The surface covered by this binder is a set of β-strands and neighbouring loops on an ImmA/IrrE family metallo-endopeptidase from Vagococcus. The binder, a 69-residue miniprotein, meets it with helices 1 and 3. All structures and outcomes here are computed predictions, and none has been measured.

Target sequence: MNKLESIYNRTKTFNPFLIAEHEGIEYKYVEASLEFEGQTSNVLGKPLIILNSSLIDSPKKFVVMAHEVCHVLLHNGLISYYTLGSLQQSKMEYEANKFTSILLINFFVEHTGDMPDSFQAIKSAFMLEDDYEKFYFDWRDYYSLIFKIQYMKN

Starting binder: MKEKLKKLTDKLIKRFTDFVKNEEDLEDAVKEQRKEIKKIPNPKIKKLLFKILEIAVKFIKKQKEKKKK

In silico complex, binder last:
Amino acid sequence: MNKLESIYNRTKTFNPFLIAEHEGIEYKYVEASLEFEGQTSNVLGKPLIILNSSLIDSPKKFVVMAHEVCHVLLHNGLISYYTLGSLQQSKMEYEANKFTSILLINFFVEHTGDMPDSFQAIKSAFMLEDDYEKFYFDWRDYYSLIFKIQYMKN
Amino acid sequence: MKEKLKKLTDKLIKRFTDFVKNEEDLEDAVKEQRKEIKKIPNPKIKKLLFKILEIAVKFIKKQKEKKKK
């Protein structure tokens, strides 16, 4: 949570594309007929995110971009990822999915002005997989307290 | 099927990227990466990885041009 708060303090947004631009993270679209969505690469120590161009007109691009931005900001751009065992790689993907969920709920509030009233609301907004439901319940209890405090001060 | 292909694609892309960053001679690194990509039997993955290699090479060249100024 401190990392997401720090990112917001620097960028003033929860939009993952604007976060990437503020952080100097370059991203490019590539045309692919595969079920490829997005990938973070480290090219000579510089992060590069590659997204499937099929996502350009889909709200799913925000899920994919948030997940890849997590790998840049929290996982050092995956520099050591391929040398790790499958258990450690799975832990990093779990962390990225958790971060993605928290970021997108805050992005939902930023865009709409209201908390989502259910997991279905956020799932529909971003085309989330059902696997994300467990992170929604954890976040809602935690971040609803933080956002209630922020709303009450305004 | 979709999940297995996605995982294979992700793994190959990550290995490819790390290999490129470890070579000082860009042309030699690109040549070696093209050899590795040619070994991949799935033509859709092969085509995608060639496209990603091209994007990475252009990105590297732009970074080197910025340092020369």

Each variant is built on and compared with the baseline, the best design so far.

## Variant 1

On helix 3, binder Leu48 rests against target Val30, Ala32, Leu34 and Phe36, and binder Phe59 against target Glu26, Val43, Lys46 and Leu48. Where does Leu48→Phe/Phe59→Lys land relative to the starting baseline?

It is predicted to land below it, with no reliable placement on the target. Crowding at 48 or the lost ring at 59 could be responsible.

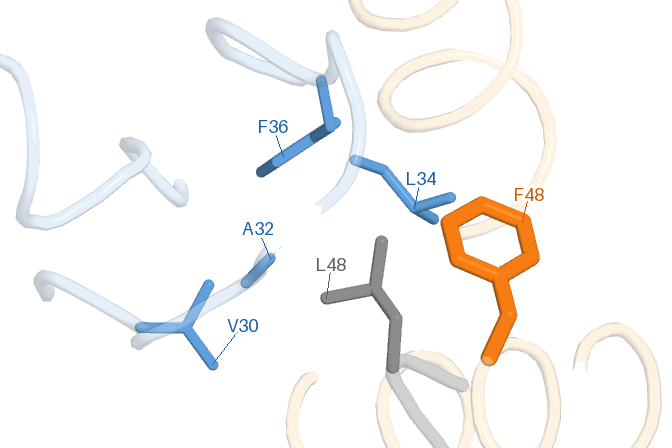
Binder Leu48→Phe is laid onto the earlier pose, with the old side chain gray, the new one orange and target Val30, Ala32, Leu34 and Phe36 blue. In every panel, a dashed line is a polar contact in that particular model; the text counts only contacts that most of the models share.

## Variant 2

Binder Arg15, on helix 1, has no lasting target contact, while Ile60, on helix 3, touches target Val43 and Leu44. Where does Arg15→Ala/Ile60→Ala stand in predicted binding?

It falls behind the baseline, and its pose is uncertain. Alanine at 60 may be too short to reach those nonpolar partners.

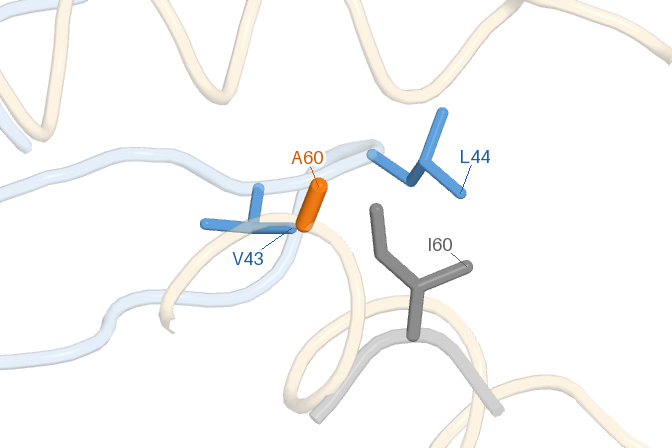
Binder Ile60→Ala is laid onto the earlier pose beside target Val43 and Leu44.

## Variant 3

On helix 3, binder Lys44 lies against target Leu34, and binder Ala56 only grazes target Val43. What happens to binding with Lys44→Ala/Ala56→Val?

Predicted binding increases greatly, and both changes enter the baseline. Ala44 keeps the Leu34 contact, while Val56 now packs against Val43. Valine plausibly fills a hydrophobic gap, although neither change is tried alone.

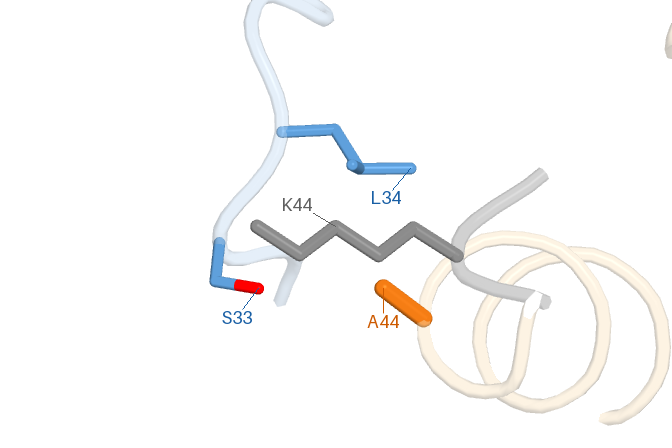
Binder Lys44→Ala is shown with target Ser33 and Leu34.

## Variant 4

Binder Ile55, on helix 3, covers target Lys28 and Val30, and binder Ile60 meets target Val43 and Leu44. Is Ile55→Glu/Ile60→Leu good or bad for binding?

The prediction is very bad. Leu60 keeps both partners, but Glu55 only skims the strands. Binder Leu48 and Lys51 lose target Val30, although Lys51 gains packing against target Glu31. A carboxylate probably suits this largely nonpolar patch poorly.

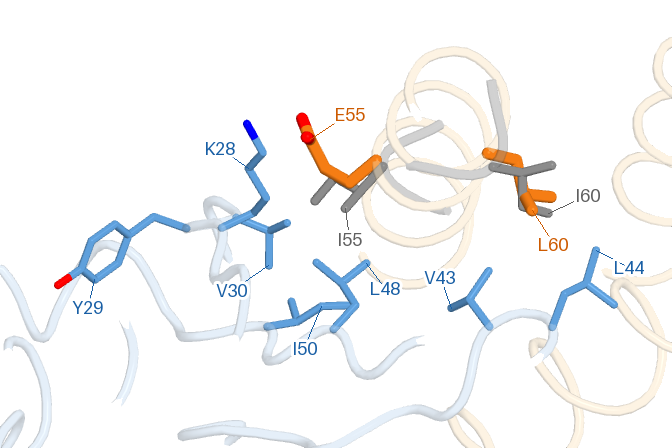
Binder Ile55→Glu/Ile60→Leu is shown with target Lys28, Val30, Val43 and Leu44.

## Variant 5

Binder Ala44 touches target Leu34, while binder Val56 and Phe59 share target Val43. Should Ala44→Ile/Val56→Phe/Phe59→Lys be any cause for concern?

Yes, binding is predicted to worsen sharply. No dependable pose emerges, so the cause is unclear, though Phe59→Lys also appears in variant 1 and a ring at 56 may be too bulky.

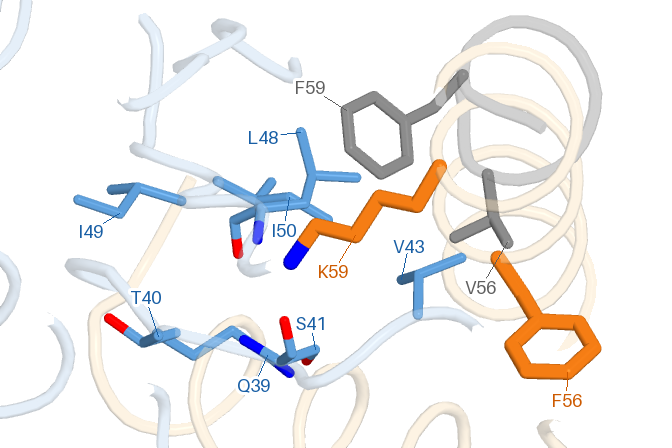
Binder Val56→Phe/Phe59→Lys is laid onto the earlier pose near target Ser41, Val43, Leu48 and Ile50.

## Variant 6

Binder Asp10, on helix 1, hydrogen-bonds to target Gln39 and Tyr82 and leans on the latter. Binder Phe59 covers the patch around target Val43. Does Asp10→Thr/Phe59→Gly weaken or strengthen binding?

It greatly weakens predicted binding and leaves the binder's position unresolved. Threonine may not reproduce aspartate's hydrogen bonds, while glycine removes the ring and tends to destabilize helices.

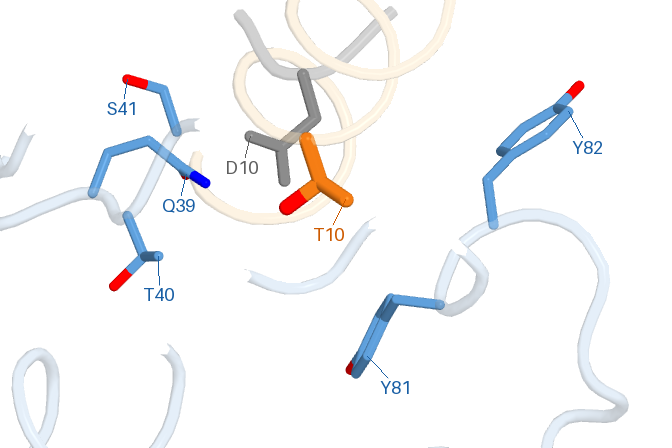
Binder Asp10→Thr is shown with target Gln39, Ser41, Tyr81 and Tyr82.

## Variant 7

Binder Leu5, on helix 1, contacts target Leu34 and Phe36, and binder Ile60 contacts target Val43 and Leu44. Where does Leu5→Ile/Ile60→Val land relative to the baseline?

It is predicted to land above it, and both changes are kept. Ile5 holds the same partners, Val60 retains only Leu44, and binder Lys6 gains contact with target Tyr82. The reshaped side chains may fit more comfortably, but the contacts offer no clear explanation.

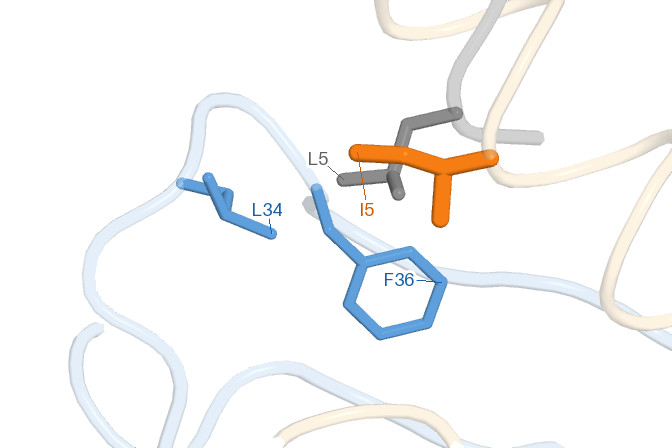
Binder Leu5→Ile is shown with target Leu34 and Phe36.

## Variant 8

Along helix 3, binder Ile52 sits on target Ile50, Phe59 covers the target's Val43 patch, and Gln63 brushes target Lys46. Where does Ile52→Tyr/Phe59→Tyr/Gln63→Val stand in predicted binding?

It trails the baseline. Tyr52 adds hydrogen bonds to target Gln39 and Ser41, Tyr59 keeps the old ring's partners, and Val63 makes no lasting contact. Binder Lys2, Thr9 and Leu48 lose target Glu37, Gln39 and Ala32, respectively, suggesting that the new bonds come at a cost to the wider fit.

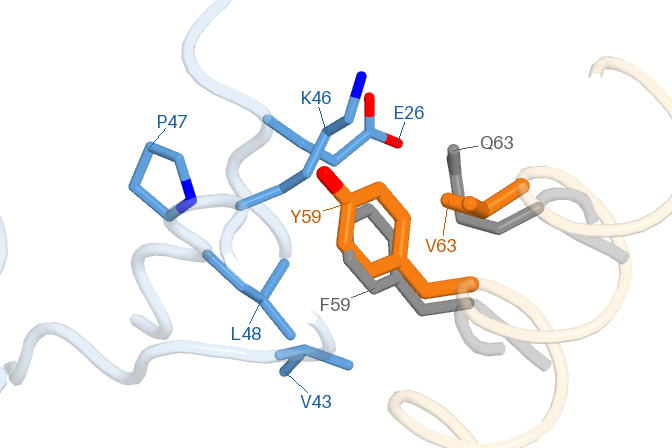
Binder Phe59→Tyr/Gln63→Val is shown with target Glu26, Val43, Lys46 and Leu48.

## Variant 9

Binder Glu3, on helix 1, has no regular target partner, whereas Phe59 meets target Glu26, Val43, Lys46 and Leu48. Is Glu3→Leu/Phe59→Trp good or bad for binding?

It is predicted to be bad. Leu3 hardly reaches target Tyr81, and Trp59 hydrogen-bonds to target Glu26 but leaves target Leu48. Binder Lys62 loses its salt bridge to Glu26, and binder Lys6 loses target Tyr82. The larger ring may fit less well.

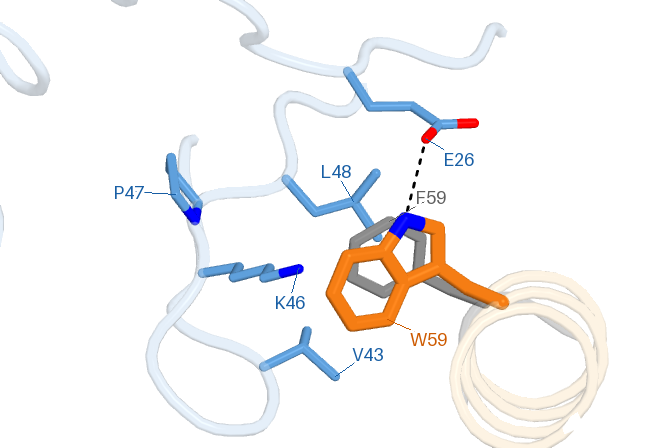
Binder Phe59→Trp is shown with target Glu26, Val43, Lys46 and Leu48.

## Variant 10

Binder Lys6, on helix 1, lies along target Gln39 and Tyr82, and binder Phe59 occupies its usual patch. What happens to binding with Lys6→Asn/Phe59→Trp?

Predicted binding decreases. Both new residues keep the old partners, and binder Gln63 gains a hydrogen bond to target Lys46, so the contacts do not explain the decline. Tryptophan, shared with variant 9, is a suspect.

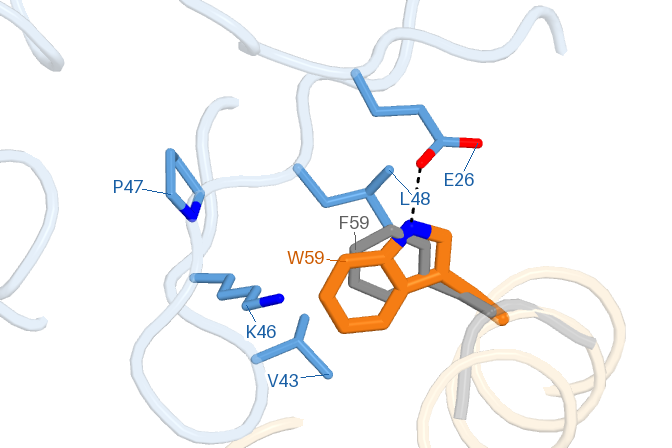
Target Glu26, Val43, Lys46 and Leu48 are drawn around binder Phe59→Trp.

## Variant 11

Binder Lys6 touches target Gln39 and Tyr82, and binder Leu48 nestles among target Val30, Ala32, Leu34 and Phe36. Should Lys6→Ile/Leu48→His be any cause for concern?

Yes, binding is expected to worsen. Ile6 contacts Gln39, including through a backbone hydrogen bond, but loses Tyr82. His48 keeps only Leu34 and Phe36, although binder Ile52 picks up Val30. Polar histidine is probably a poorer match for this hydrophobic cluster.

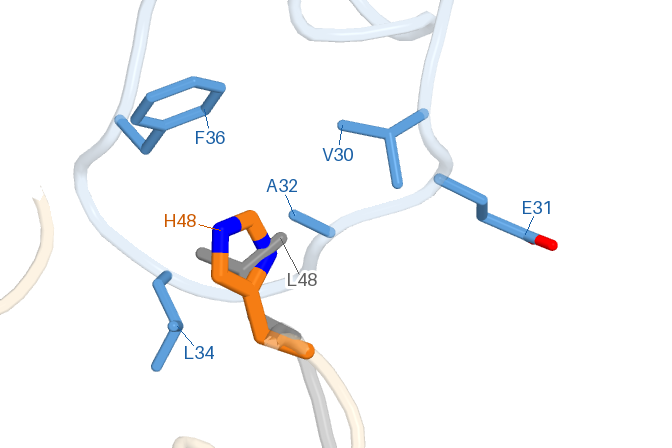
Binder Leu48→His is shown with target Val30, Ala32, Leu34 and Phe36.

## Variant 12

Binder Val20, on helix 1, grazes target Leu44, and binder Ile55 rests on target Lys28 and Val30. Does Val20→Ile/Ile55→Leu weaken or strengthen binding?

It weakens modelled binding. The partners are unchanged and leave the result unexplained, though side-chain shape may matter.

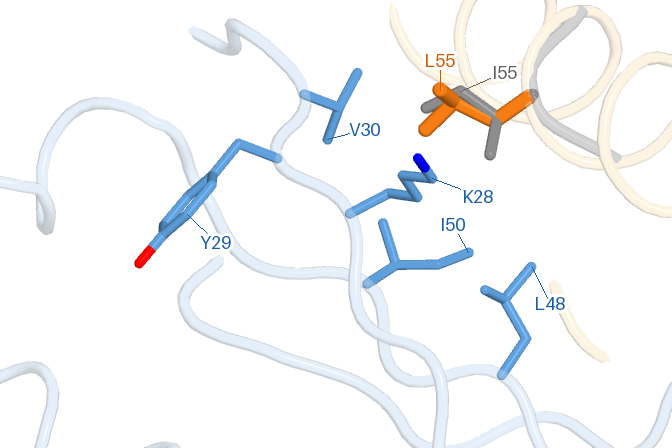
Binder Ile55→Leu is shown with target Lys28, Val30, Leu48 and Ile50.

## Variant 13

Binder Ile13, on helix 1, contacts target Val43. Binder Lys51, on helix 3, lies across target Val30 and holds target Glu31 by a salt bridge and a hydrogen bond to its backbone. Where does Ile13→Leu/Lys51→Tyr land relative to the baseline?

The prediction puts it far below. Tyr51 touches both partners but makes neither polar link. Leu13 merely brushes target Ser41, and both it and binder Thr17 lose Val43. Losses on either helix could account for the drop.

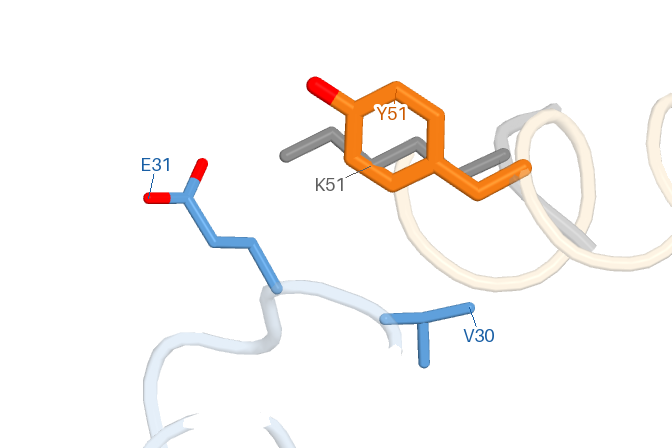
Binder Lys51→Tyr is shown with target Val30 and Glu31.

## Variant 14

Binder Val20 just reaches target Leu44, while binder Lys51 engages target Val30 and Glu31. Where does Val20→Gln/Lys51→Leu stand in predicted binding?

It is far behind the baseline. Gln20 settles against Leu44, but Leu51 keeps only Val30. Binder Thr17 loses target Val43 and Leu44, and binder Lys6 loses target Tyr82. Together with variant 13, this suggests that lysine's charged tip matters, though both variants also disturb helix 1 contacts.

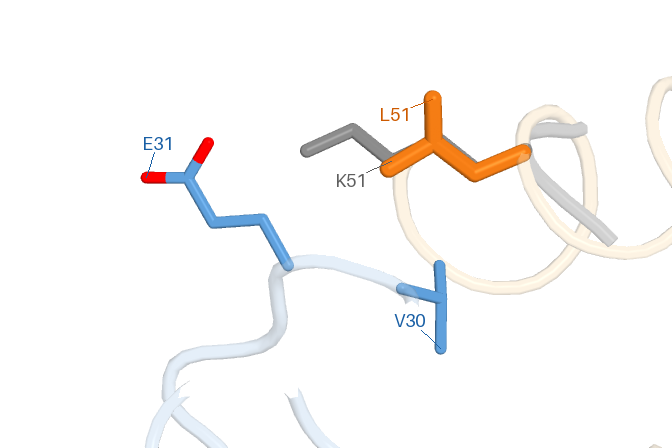
Binder Lys51→Leu is shown with target Val30 and Glu31.

## Variant 15

On helix 1, binder Thr9 touches target Gln39 and binder Arg15 has no stable target contact. Binder Gln63 skims target Lys46. Is Thr9→Val/Arg15→Gln/Gln63→Leu good or bad for binding?

It is predicted to be good, and all three changes join the baseline. Val9 keeps Gln39, Gln15 grazes target Tyr82, and Leu63 packs against Lys46, plausibly along its hydrocarbon stem. Binder Asp10 gains a hydrogen bond to Gln39, while it and Lys6 lose packing against Tyr82. The gains may outweigh the losses, but no single change can take the credit.

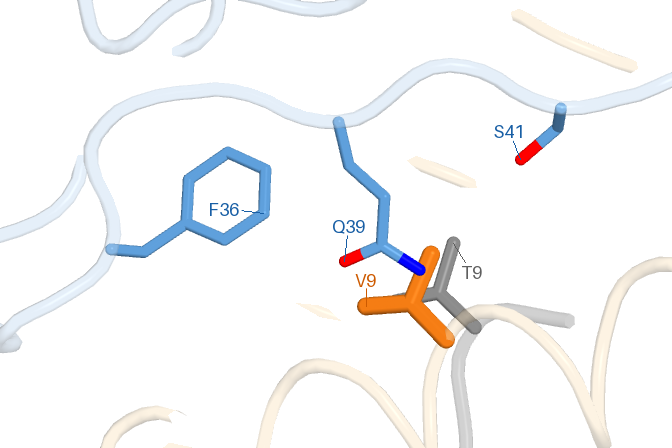
Binder Thr9→Val is shown with target Phe36, Gln39 and Ser41.

## Variant 16

Binder Ile13 now rests on target Ser41, and binder Phe59 still meets target Glu26, Val43, Lys46 and Leu48. What happens to binding with Ile13→Gln/Phe59→Glu?

Predicted binding drops steeply. Gln13 hydrogen-bonds to Ser41 and Glu59 forms a salt bridge with Lys46, but Glu59 packs only against Val43 and sits near the like-charged Glu26. Binder Lys2 also approaches target Lys60, and binder Thr17 loses target Val43 and Leu44. Repulsion and lost packing probably outweigh the new polar links.

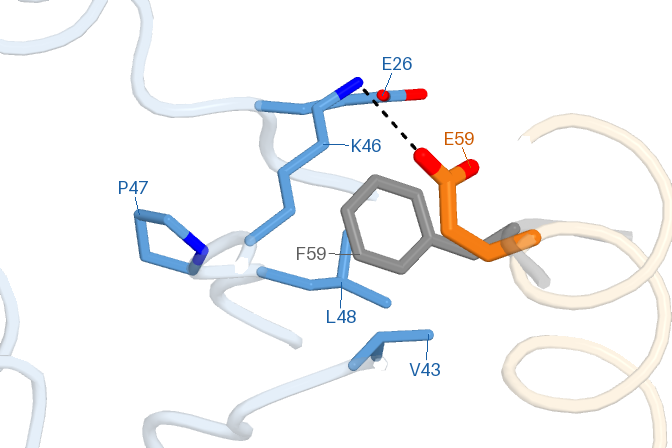
Binder Phe59→Glu is shown with target Glu26, Val43, Lys46 and Leu48.

## Variant 17

On helix 1, binder Gln15 scarcely reaches target Tyr82, and binder Phe19 has no persistent target contact. Should Gln15→Glu/Phe19→Gln be any cause for concern?

No, predicted binding seems about the same, and the baseline stays as it is. Binder Asp10 trades its hydrogen bond to target Gln39 for one to the backbone of Tyr82. Both changed positions remain peripheral, which may explain their tolerance.

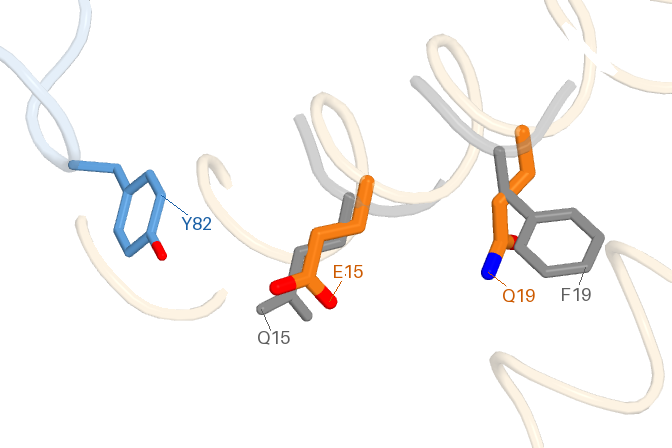
Binder Gln15→Glu/Phe19→Gln is shown with target Tyr82.

## What this target wants

The best design is variant 15, predicted to bind far better than the start. It carries Leu5→Ile/Thr9→Val/Arg15→Gln/Lys44→Ala/Ala56→Val/Ile60→Val/Gln63→Leu.

Final binder: MKEKIKKLVDKLIKQFTDFVKNEEDLEDAVKEQRKEIKKIPNPAIKKLLFKILEIVVKFVKKLKEKKKK

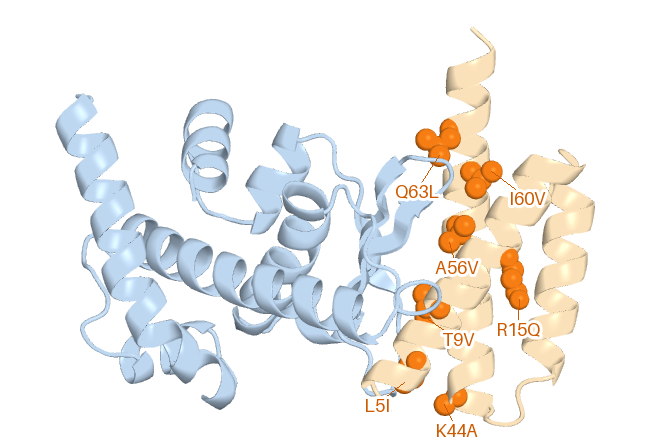
The whole final complex shows the target in pale blue, the binder in pale orange and the side chains that differ from the start as orange spheres.

The predictions favor a closely fitted nonpolar face on helix 3. Binder Leu48 sits in the cluster around target Leu34 and Phe36, while binder Ile52, Ile55, Val56, Val60 and Leu63 cover target Ile50, Val30, Val43, Leu44 and Lys46, respectively. Phenylalanine appears best at 59, since every variant replacing it fares worse. Alongside, binder Lys51 and Lys62 pair with target Glu31 and Glu26.

On helix 1, the favored design has branched nonpolar side chains at 5, 9 and 13, Thr17 against target Val43 and Leu44, and Asp10 hydrogen-bonded to target Gln39, Ser41 and the Tyr81 backbone.

Because the changes always come in groups, lessons about single positions are inferences. With that caution, the predictions argue against charge at 55 or 59, rings at 48, 52 or 56, removing the lysine at 51, and gaining hydrogen bonds at the expense of packing.